# Antibody replacements against the RnlA/LsoA toxin N-terminal domain

Target, a bacterial toxin RNase RnlA/LsoA N-terminal domain-containing protein from Sporomusaceae: MSREKMLNREIIVSTIKKFCTVNYQEFTVSNMIHKGGYRHRVEIEADGSHFYVDFHFRENGSTSIDISSGHHMDKKKQIKDAILGDPTCLLVDSKKKVISE

Starting antibody Fv: VH: EVQLQESGPSLVKPSQTLSLTCSVTGDSINFHEYSWIRKFPGNKLEYMGYIDYRGSTYYHPSLKSRISITRDTSKNQHYLQLSSVTTEDTATYYCANGPPGYWGEGTLVTVSA VL: DIVLTQSPATLSVTPGDSVSLSCRASQSVYDNLHWYQQKSHESPRLLIKYASKRVSGIPSRFSGSGSGTDFTLSINSVETEDFGMYFCQQNLYDPETFGGGTKLEIK

The two are predicted to dock like this:
């Protein structure tokens, strides 16, 4: 339970930090915060802007990603794309492909 | 520079509903999560719950049957309602962005017959 | 819920003394631990976020250290305006929780 979730969470935070390193001059990225309603959150301050990246990790392996509204709408899409494009952030889908023999 | 200000009645009778408003200036409530926290006599702080940028809420389990947090984005305000209050609900009530973040000045609410 | 235990409950010092305030979490909160000062009749003021990051405008005599379960707020050379309550707060797991506070008072 906790090991698989911790691995995914740490990888996601690392991916966000890599994105921020390329896209902002100054930034802070929090660890993954456990929110009520089964949400998880990364809180970001970047170049005078503040926003959340929120995750719902569903039992079926899908993940919803919501980003708080604000400035720089194009960067919000880019962060989402960076997370979704990193196969290690959303791991468990590869096990389904192996099973379909 | 986000600023928050709580408002509402300072005296509420037992069994009534406590209703407070948090007015936010300096940013849109659509951009942050906003929480209610209360401080009891004796300096104990209790996190009550939040409303986030999408309007989704979280309530502390001990309050879940009595608490409602709502918002009006056109007024840039969010609201606390706590039903069936008792004298145990006497506290200073704060709204905050986050936390960690900015807190309002707080408003003392006394529950007394 | 994550319990934050602050010690000591009261700390009596003379201005100029250096002090350390402890906050211990019942389980790891990594660096998601924040420190507040609250003076009488004021709202809480954020001093340190994420264990060690001093907020802009906070005097350099305030510093934070620790991670996981054990955290320390240090005040080097206490000034008269520093007397008041200090709280730690974690925001890693909902519900967010606060410590019981440490009262810093003049000896």
């Amino acid at each position: 339970m906790s090991r698989e979730k911790m691995l995914n969470r740490e990888i996601i935070v690392s991916t966000i930090k890599k994105f921020c390193t390329v896209n902002y001059q100054e930034f802070t990225v929090s660890n993954m915060i456990h929110k009520g309603g089964y949400r998880h959150r990364v809180e970001i301050e970047a170049d005078g802007s503040h926003f959340y990246v929120d995750f719902h990790f569903r039992e079926n392996g899908s993940t919803s990603i919501d980003i708080s509204s604000g400035h720089h709408m194009d960067k919000k899409k880019q962060i989402k794309d960076a997370i979704l494009g990193d196969p290690t952030c959303l791991l468990v889908d590869s096990k389904k492909k192996v099973i379909s023999e | 520079e986000v600023q928050l200000q709580e408002s509402g009645p300072s005296l509420v009778k037992p069994s009534q509903t406590l209703s407070l408003t948090c007015s936010v200036t300096g940013d849109s409530i659509n951009f942050h999560e906003y929480s209610w926290i209360r401080k009891f006599p004796g300096n104990k702080l209790e996190y009550m719950g939040y409303i986030d940028y999408r309007g989704s809420t979280y309530y502390h389990p001990s309050l879940k049957s009595r608490i409602s947090i709502t918002r009006d984005t056109s007024k840039n305000q969010h609201y606390l309602q706590l039903s069936s209050v008792t004298t145990e609900d006497t506290a200073t009530y704060y709204c905050a962005n986050g936390p960690p973040g900015y807190w309002g000045e707080g408003t003392l609410v006394t529950v007394s017959a | 819920d994550i319990v934050l235990t602050q010690s000591p409950a009261t700390l009596s010092v003379t201005p100029g003394d250096s002090v350390s305030l402890s906050c211990r979490a019942s389980q790891s909160v990594y660096d998601n631990l924040h420190w507040y000062q609250q003076k009488s009749h004021e709202s809480p003021r954020l001093l340190i976020k994420y264990a060690s990051k001093r907020v802009s405008g906070i005097p350099s005599r305030f510093s934070g250290s620790g991670s996981g379960t054990d955290f320390t707020l240090s005040i080097n050379s206490v000034e008269t305006e520093d007397f008041g309550m200090y709280f730690c707060q974690q925001n890693l797991y909902d519900p967010e929780t606060f410590g019981g506070g440490t009262k810093l008072e003049i000896k």

Binder residues carry H: (heavy) or L: (light), numbered sequentially along each chain; target residues have no prefix. All structures and outcomes were computed, so every statement about binding is a prediction, not a measurement.

The site spanned several strands and adjoining loops. The heavy chain faced basic K35, R39 and R41, aromatic H50 and Y52, acidic D54 and D66, and the S68–H71 loop. The light chain met S30, N31, H34–G36, E43 and E45.

## H:P100R/L:Y93E

This mutant came out ahead of the start in the prediction and became the working design. In CDR-H3, proline had only grazed E43, whereas the longer arginine lay against H50. Neighboring H:P99 gained contact with E43, while H:H32 lost its hold on H50. In CDR-L3, glutamate rested against H34 as tyrosine had, suggesting that no ring was needed there.

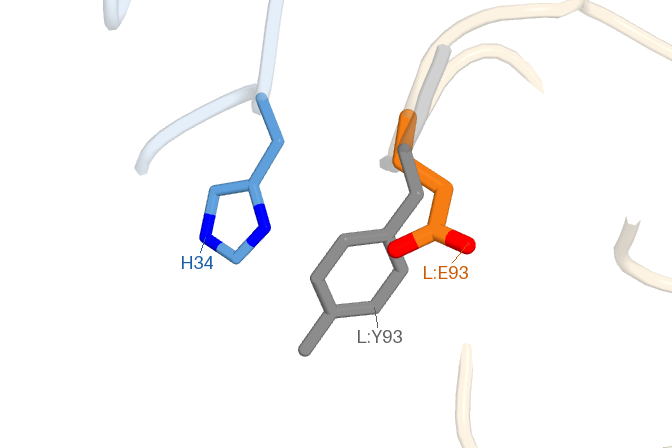
L:Y93E beside H34, with the old side chain gray, the new one orange and target residues blue. Only one of the repeated predictions is pictured each time, with dashes for its possible hydrogen bonds; the text follows the consensus of the predictions, so the two can differ.

## H:F31I/L:Y50I

The prediction put this pair behind the working design. In CDR-H1, isoleucine traded G70 for S69. In CDR-L2, isoleucine kept tyrosine's contact with T28 but lost S30 and, lacking a hydroxyl, the hydrogen bond to E43. L:D31 also released N31. These polar losses were a plausible cause.

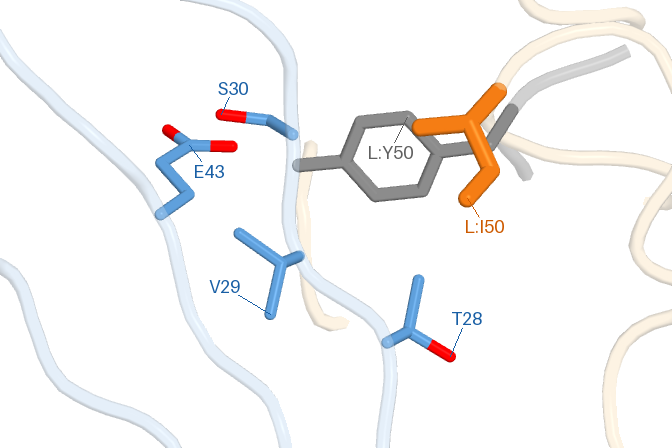
L:Y50I with T28, V29, S30 and E43.

## H:R54K/L:D94E

Both replacements conserved charge, yet the mutant fell behind in the prediction. Lysine in CDR-H2 retained the salt bridge to D66. Glutamate in CDR-L3 retained the bridge to K35 but lost aspartate's backbone-to-backbone hydrogen bond with H34, and H:Y58 left G36. The longer acid may have displaced the loop.

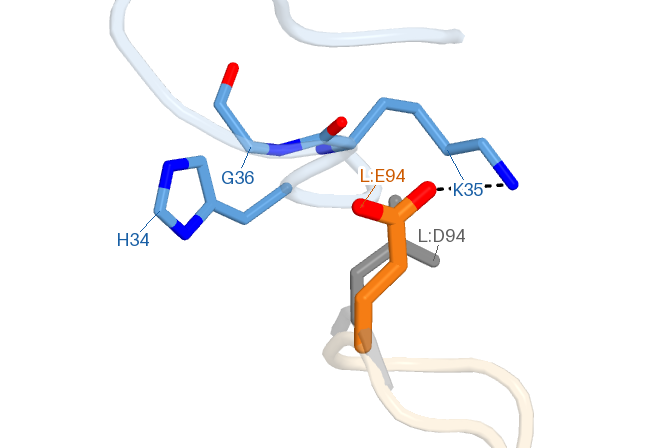
L:D94E with H34, K35 and G36.

## H:N30S/H:F31S

Predicted binding stayed level, and the working design was kept. Neither residue at H:30 engaged the target consistently. Serine at H:31 gave up phenylalanine's contact with G70 and merely brushed S68 and S69, so the ring seemed to contribute little.

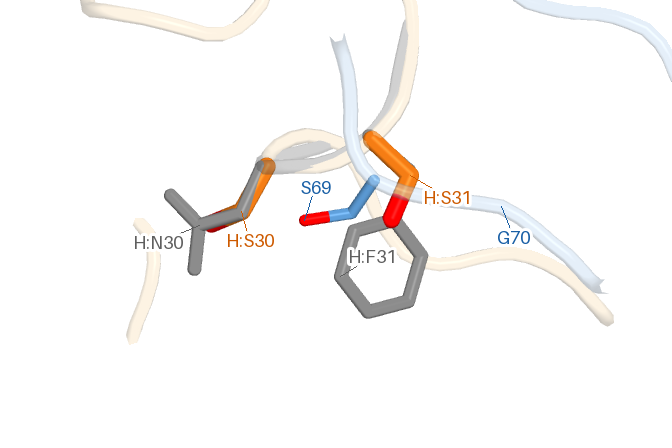
H:N30S/H:F31S near S69 and G70.

## H:Y50M/H:P99V

This mutant trailed in the prediction. In CDR-H2, tyrosine had lain along K35 and hydrogen-bonded to R39; methionine lost that bond and scarcely reached K35. L:D94 also lost its bond to the G36 backbone. Valine kept proline's E43 contact and added H50, and L:N91 bonded to E43, but these gains apparently fell short.

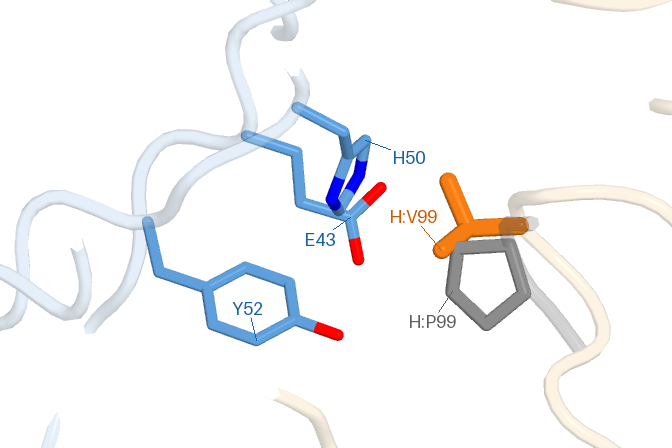
H:P99V with E43, H50 and Y52.

## L:L92I/L:E93D

The prediction was essentially unchanged, so neither replacement was kept. Isoleucine preserved leucine's hydrogen bond with H34, which ran between backbones and needed no particular side chain. Aspartate stayed against H34 and added a hydrogen bond, without evident benefit.

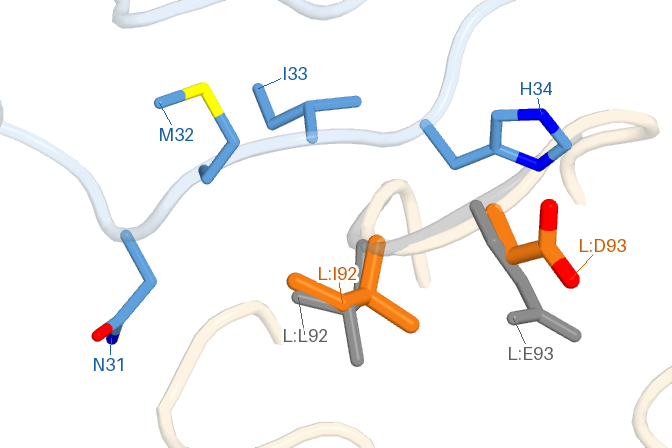
L:L92I/L:E93D beside N31, M32, I33 and H34.

## H:Y50D/L:Y50K

Replacing both tyrosines produced a predicted tie, and the working design stood. Aspartate exchanged the R39 hydrogen bond and K35 packing for a salt bridge to K35. Lysine kept S30 but lost T28 and E43, and binder contacts with G36 lapsed. Charge matching at K35 may have offset the losses.

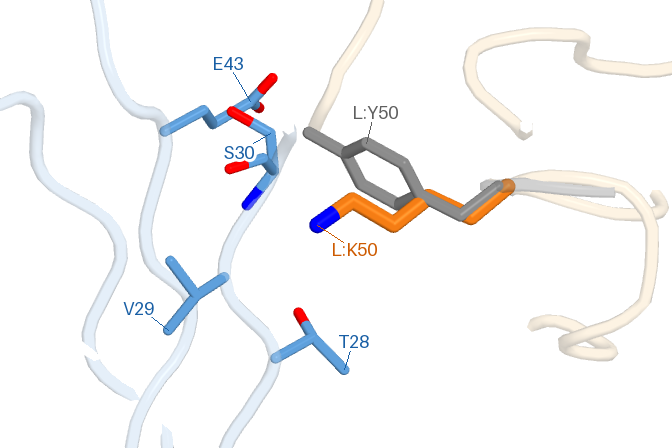
L:Y50K with T28, V29, S30 and E43.

## H:H32D/L:L92N

This pair moved ahead in the prediction and was carried forward. In CDR-H1, histidine had been only skimming H50; aspartate settled against Y52 and hydrogen-bonded to it, a pairing that suits a carboxylate. Asparagine kept leucine's backbone bond with H34. The Y52 bond was the likelier explanation, though it was not tested alone.

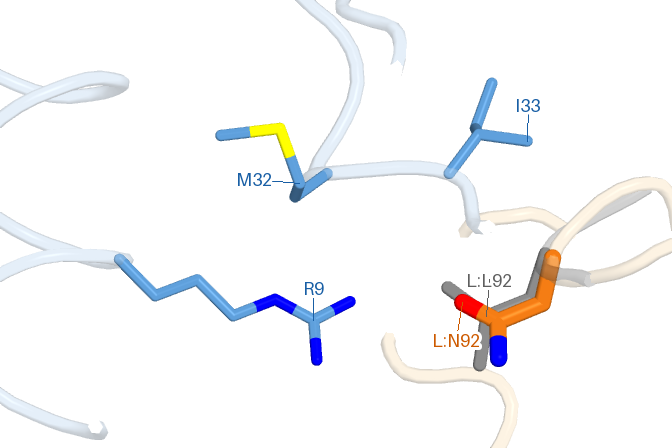
L:L92N with R9, M32 and I33.

## H:D32Q/L:K49N

The mutant landed far behind in the prediction. It could not be placed reliably on the target, leaving its contacts unknown. It removed the aspartate that had bonded to Y52 and the framework lysine that had formed a salt bridge with E45. Either lost charge could have mattered.

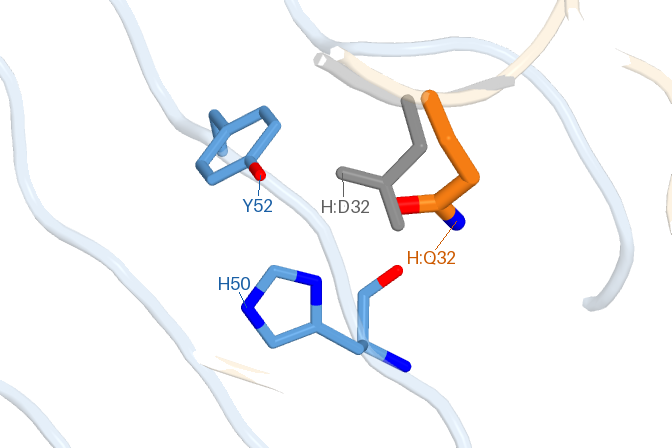
H:D32Q laid onto the earlier design's pose, with H50 and Y52.

## H:F31I/L:Y30H

The mutant drew level in the prediction and was set aside. Isoleucine kept phenylalanine's G70 contact, added a backbone bond to it and reached H71. H:Y53 bonded to D66, and H:R100 to H71. In CDR-L1, histidine lay against N31 like tyrosine. The contacts did not explain why these additions brought no gain.

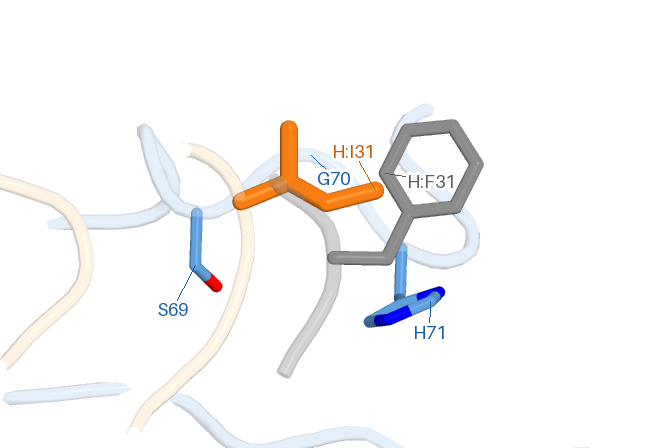
H:F31I with S69, G70 and H71.

## H:D52G/H:R54D

Predicted binding held steady, and the working design remained. In CDR-H2, H:D52 had been only marginally near R39 and R41, and glycine made no lasting contact. H:R54 had bridged to D66 while sitting close to like-charged R39; aspartate bridged to R39 instead. Position H:54 apparently could serve either charged neighbor.

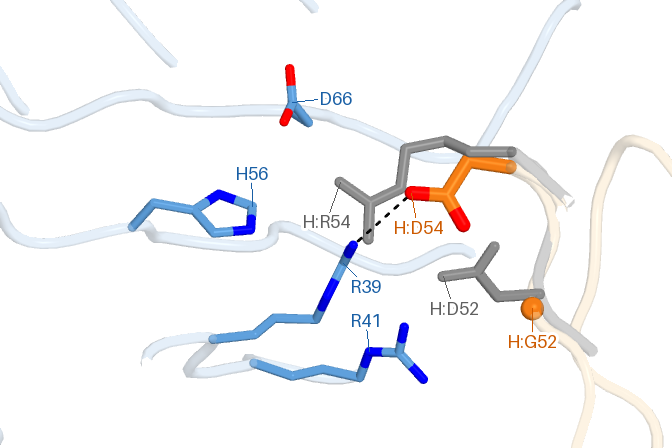
H:D52G/H:R54D with R39, R41, H56 and D66.

## H:N97L/L:Y30K

This combination came out behind in the prediction. In CDR-H3, leucine lost asparagine's faint touch on Y52. Lysine kept tyrosine's N31 contact and bonded to the M32 backbone. Salt bridges appeared from H:D32 to K76 and H:R100 to E43, but H:Y53 left Y52 and S68, and H:F31 left G70. That lost packing may have outweighed the new charge pairs.

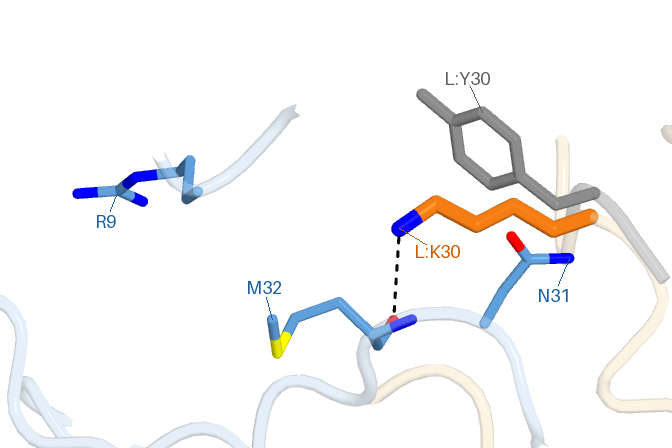
L:Y30K with R9, N31 and M32.

## H:D32G/H:Y50L

The prediction placed this mutant far behind. Glycine lost aspartate's hydrogen bond and contact with Y52. Leucine lost the R39 bond and hardly met K35, much like methionine earlier. Neither could supply the lost polar interactions, a likely reason for the large drop.

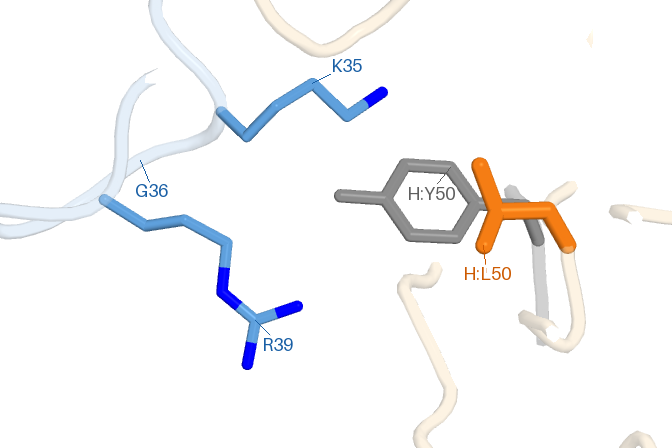
H:Y50L with K35, G36 and R39.

## H:F31S/L:D31T

These replacements pulled ahead in the prediction and joined the working design. Serine kept the G70 contact, added a backbone bond to it and reached H71. H:D32 also met H71, and H:Y53 bonded to D66. In CDR-L1, threonine kept aspartate's hydrogen bond to N31 and added one involving the backbone. Serine at H:31 had been neutral in an earlier pairing, so the gain may have depended on threonine or on the changed background.

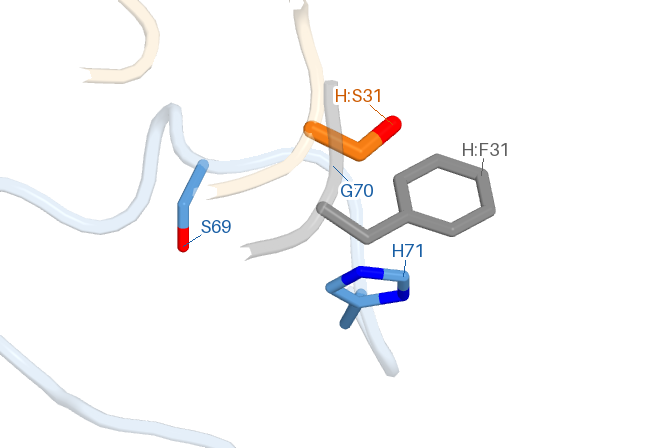
H:F31S with S69, G70 and H71.

## L:Y30G/L:T31I

The mutant finished ahead in the prediction and was adopted. Glycine gave up most of tyrosine's contact with N31. Isoleucine lost threonine's side-chain hydrogen bond but kept the backbone one, and L:N32 now lay against N31. Removing the ring perhaps let CDR-L1 settle differently, though the contacts did not clearly explain the gain.

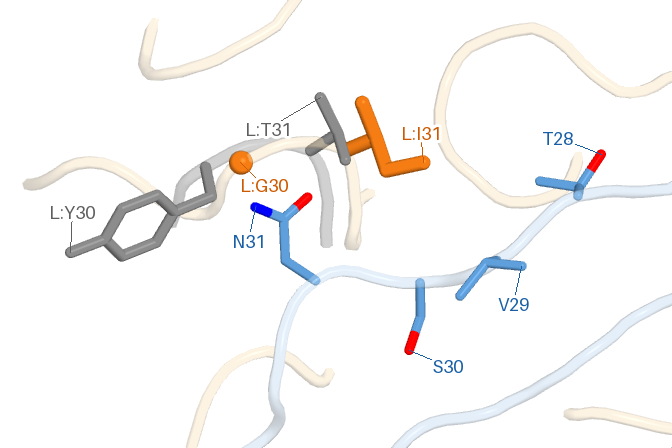
L:Y30G/L:T31I with T28, V29, S30 and N31.

## Final design and target preferences

The best design carried H:F31S/H:H32D/H:P100R and L:Y30G/L:D31I/L:L92N/L:Y93E. It came out far ahead of the start in the prediction, with a confidently modeled interface.

Final sequences: VH: EVQLQESGPSLVKPSQTLSLTCSVTGDSINSDEYSWIRKFPGNKLEYMGYIDYRGSTYYHPSLKSRISITRDTSKNQHYLQLSSVTTEDTATYYCANGPRGYWGEGTLVTVSA VL: DIVLTQSPATLSVTPGDSVSLSCRASQSVGINLHWYQQKSHESPRLLIKYASKRVSGIPSRFSGSGSGTDFTLSINSVETEDFGMYFCQQNNEDPETFGGGTKLEIK

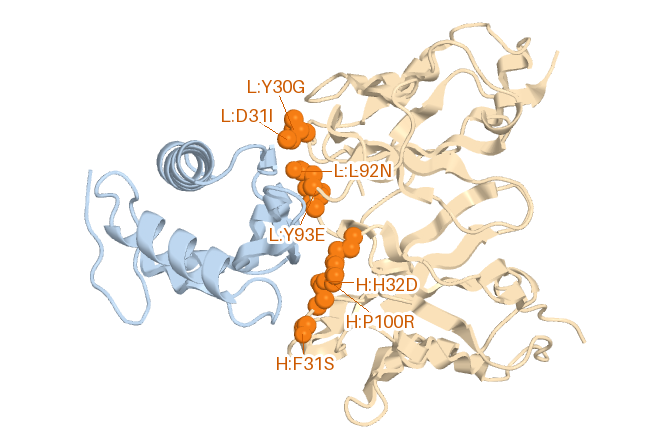
The final complex, with the target pale blue, the binder pale orange and side chains that differ from the start as orange spheres.

Because replacements came in pairs, individual preferences remained inferences. On the heavy chain, the predictions favored aspartate at H:32 for Y52, arginine at H:100 against H50 and H71, and serine at H:31 beside G70. H:E33 paired with K35, R39 and R41, H:D52 with R39, and H:R54 with D66, while H:Y53 covered Y52 and bonded to D54 and D66. These charges and that tyrosine carried much of the modeled interface, although H:52 and H:54 tolerated a joint change.

On the light chain, the predictions favored glycine at L:30 with isoleucine at L:31 beside N31, and backbone bonds to H34 from L:N92 and L:D94. L:K49 and L:Y50 supplied a positive charge and a hydroxyl for E45 and E43. Position L:93 accepted either acid.

The predictions disfavored mutants that removed H:D32, lengthened L:D94, or put purely nonpolar side chains at H:50 or L:50, where tyrosines or a pair of suitably charged residues fared better. Extra hydrogen bonds or salt bridges did not by themselves guarantee better predicted binding.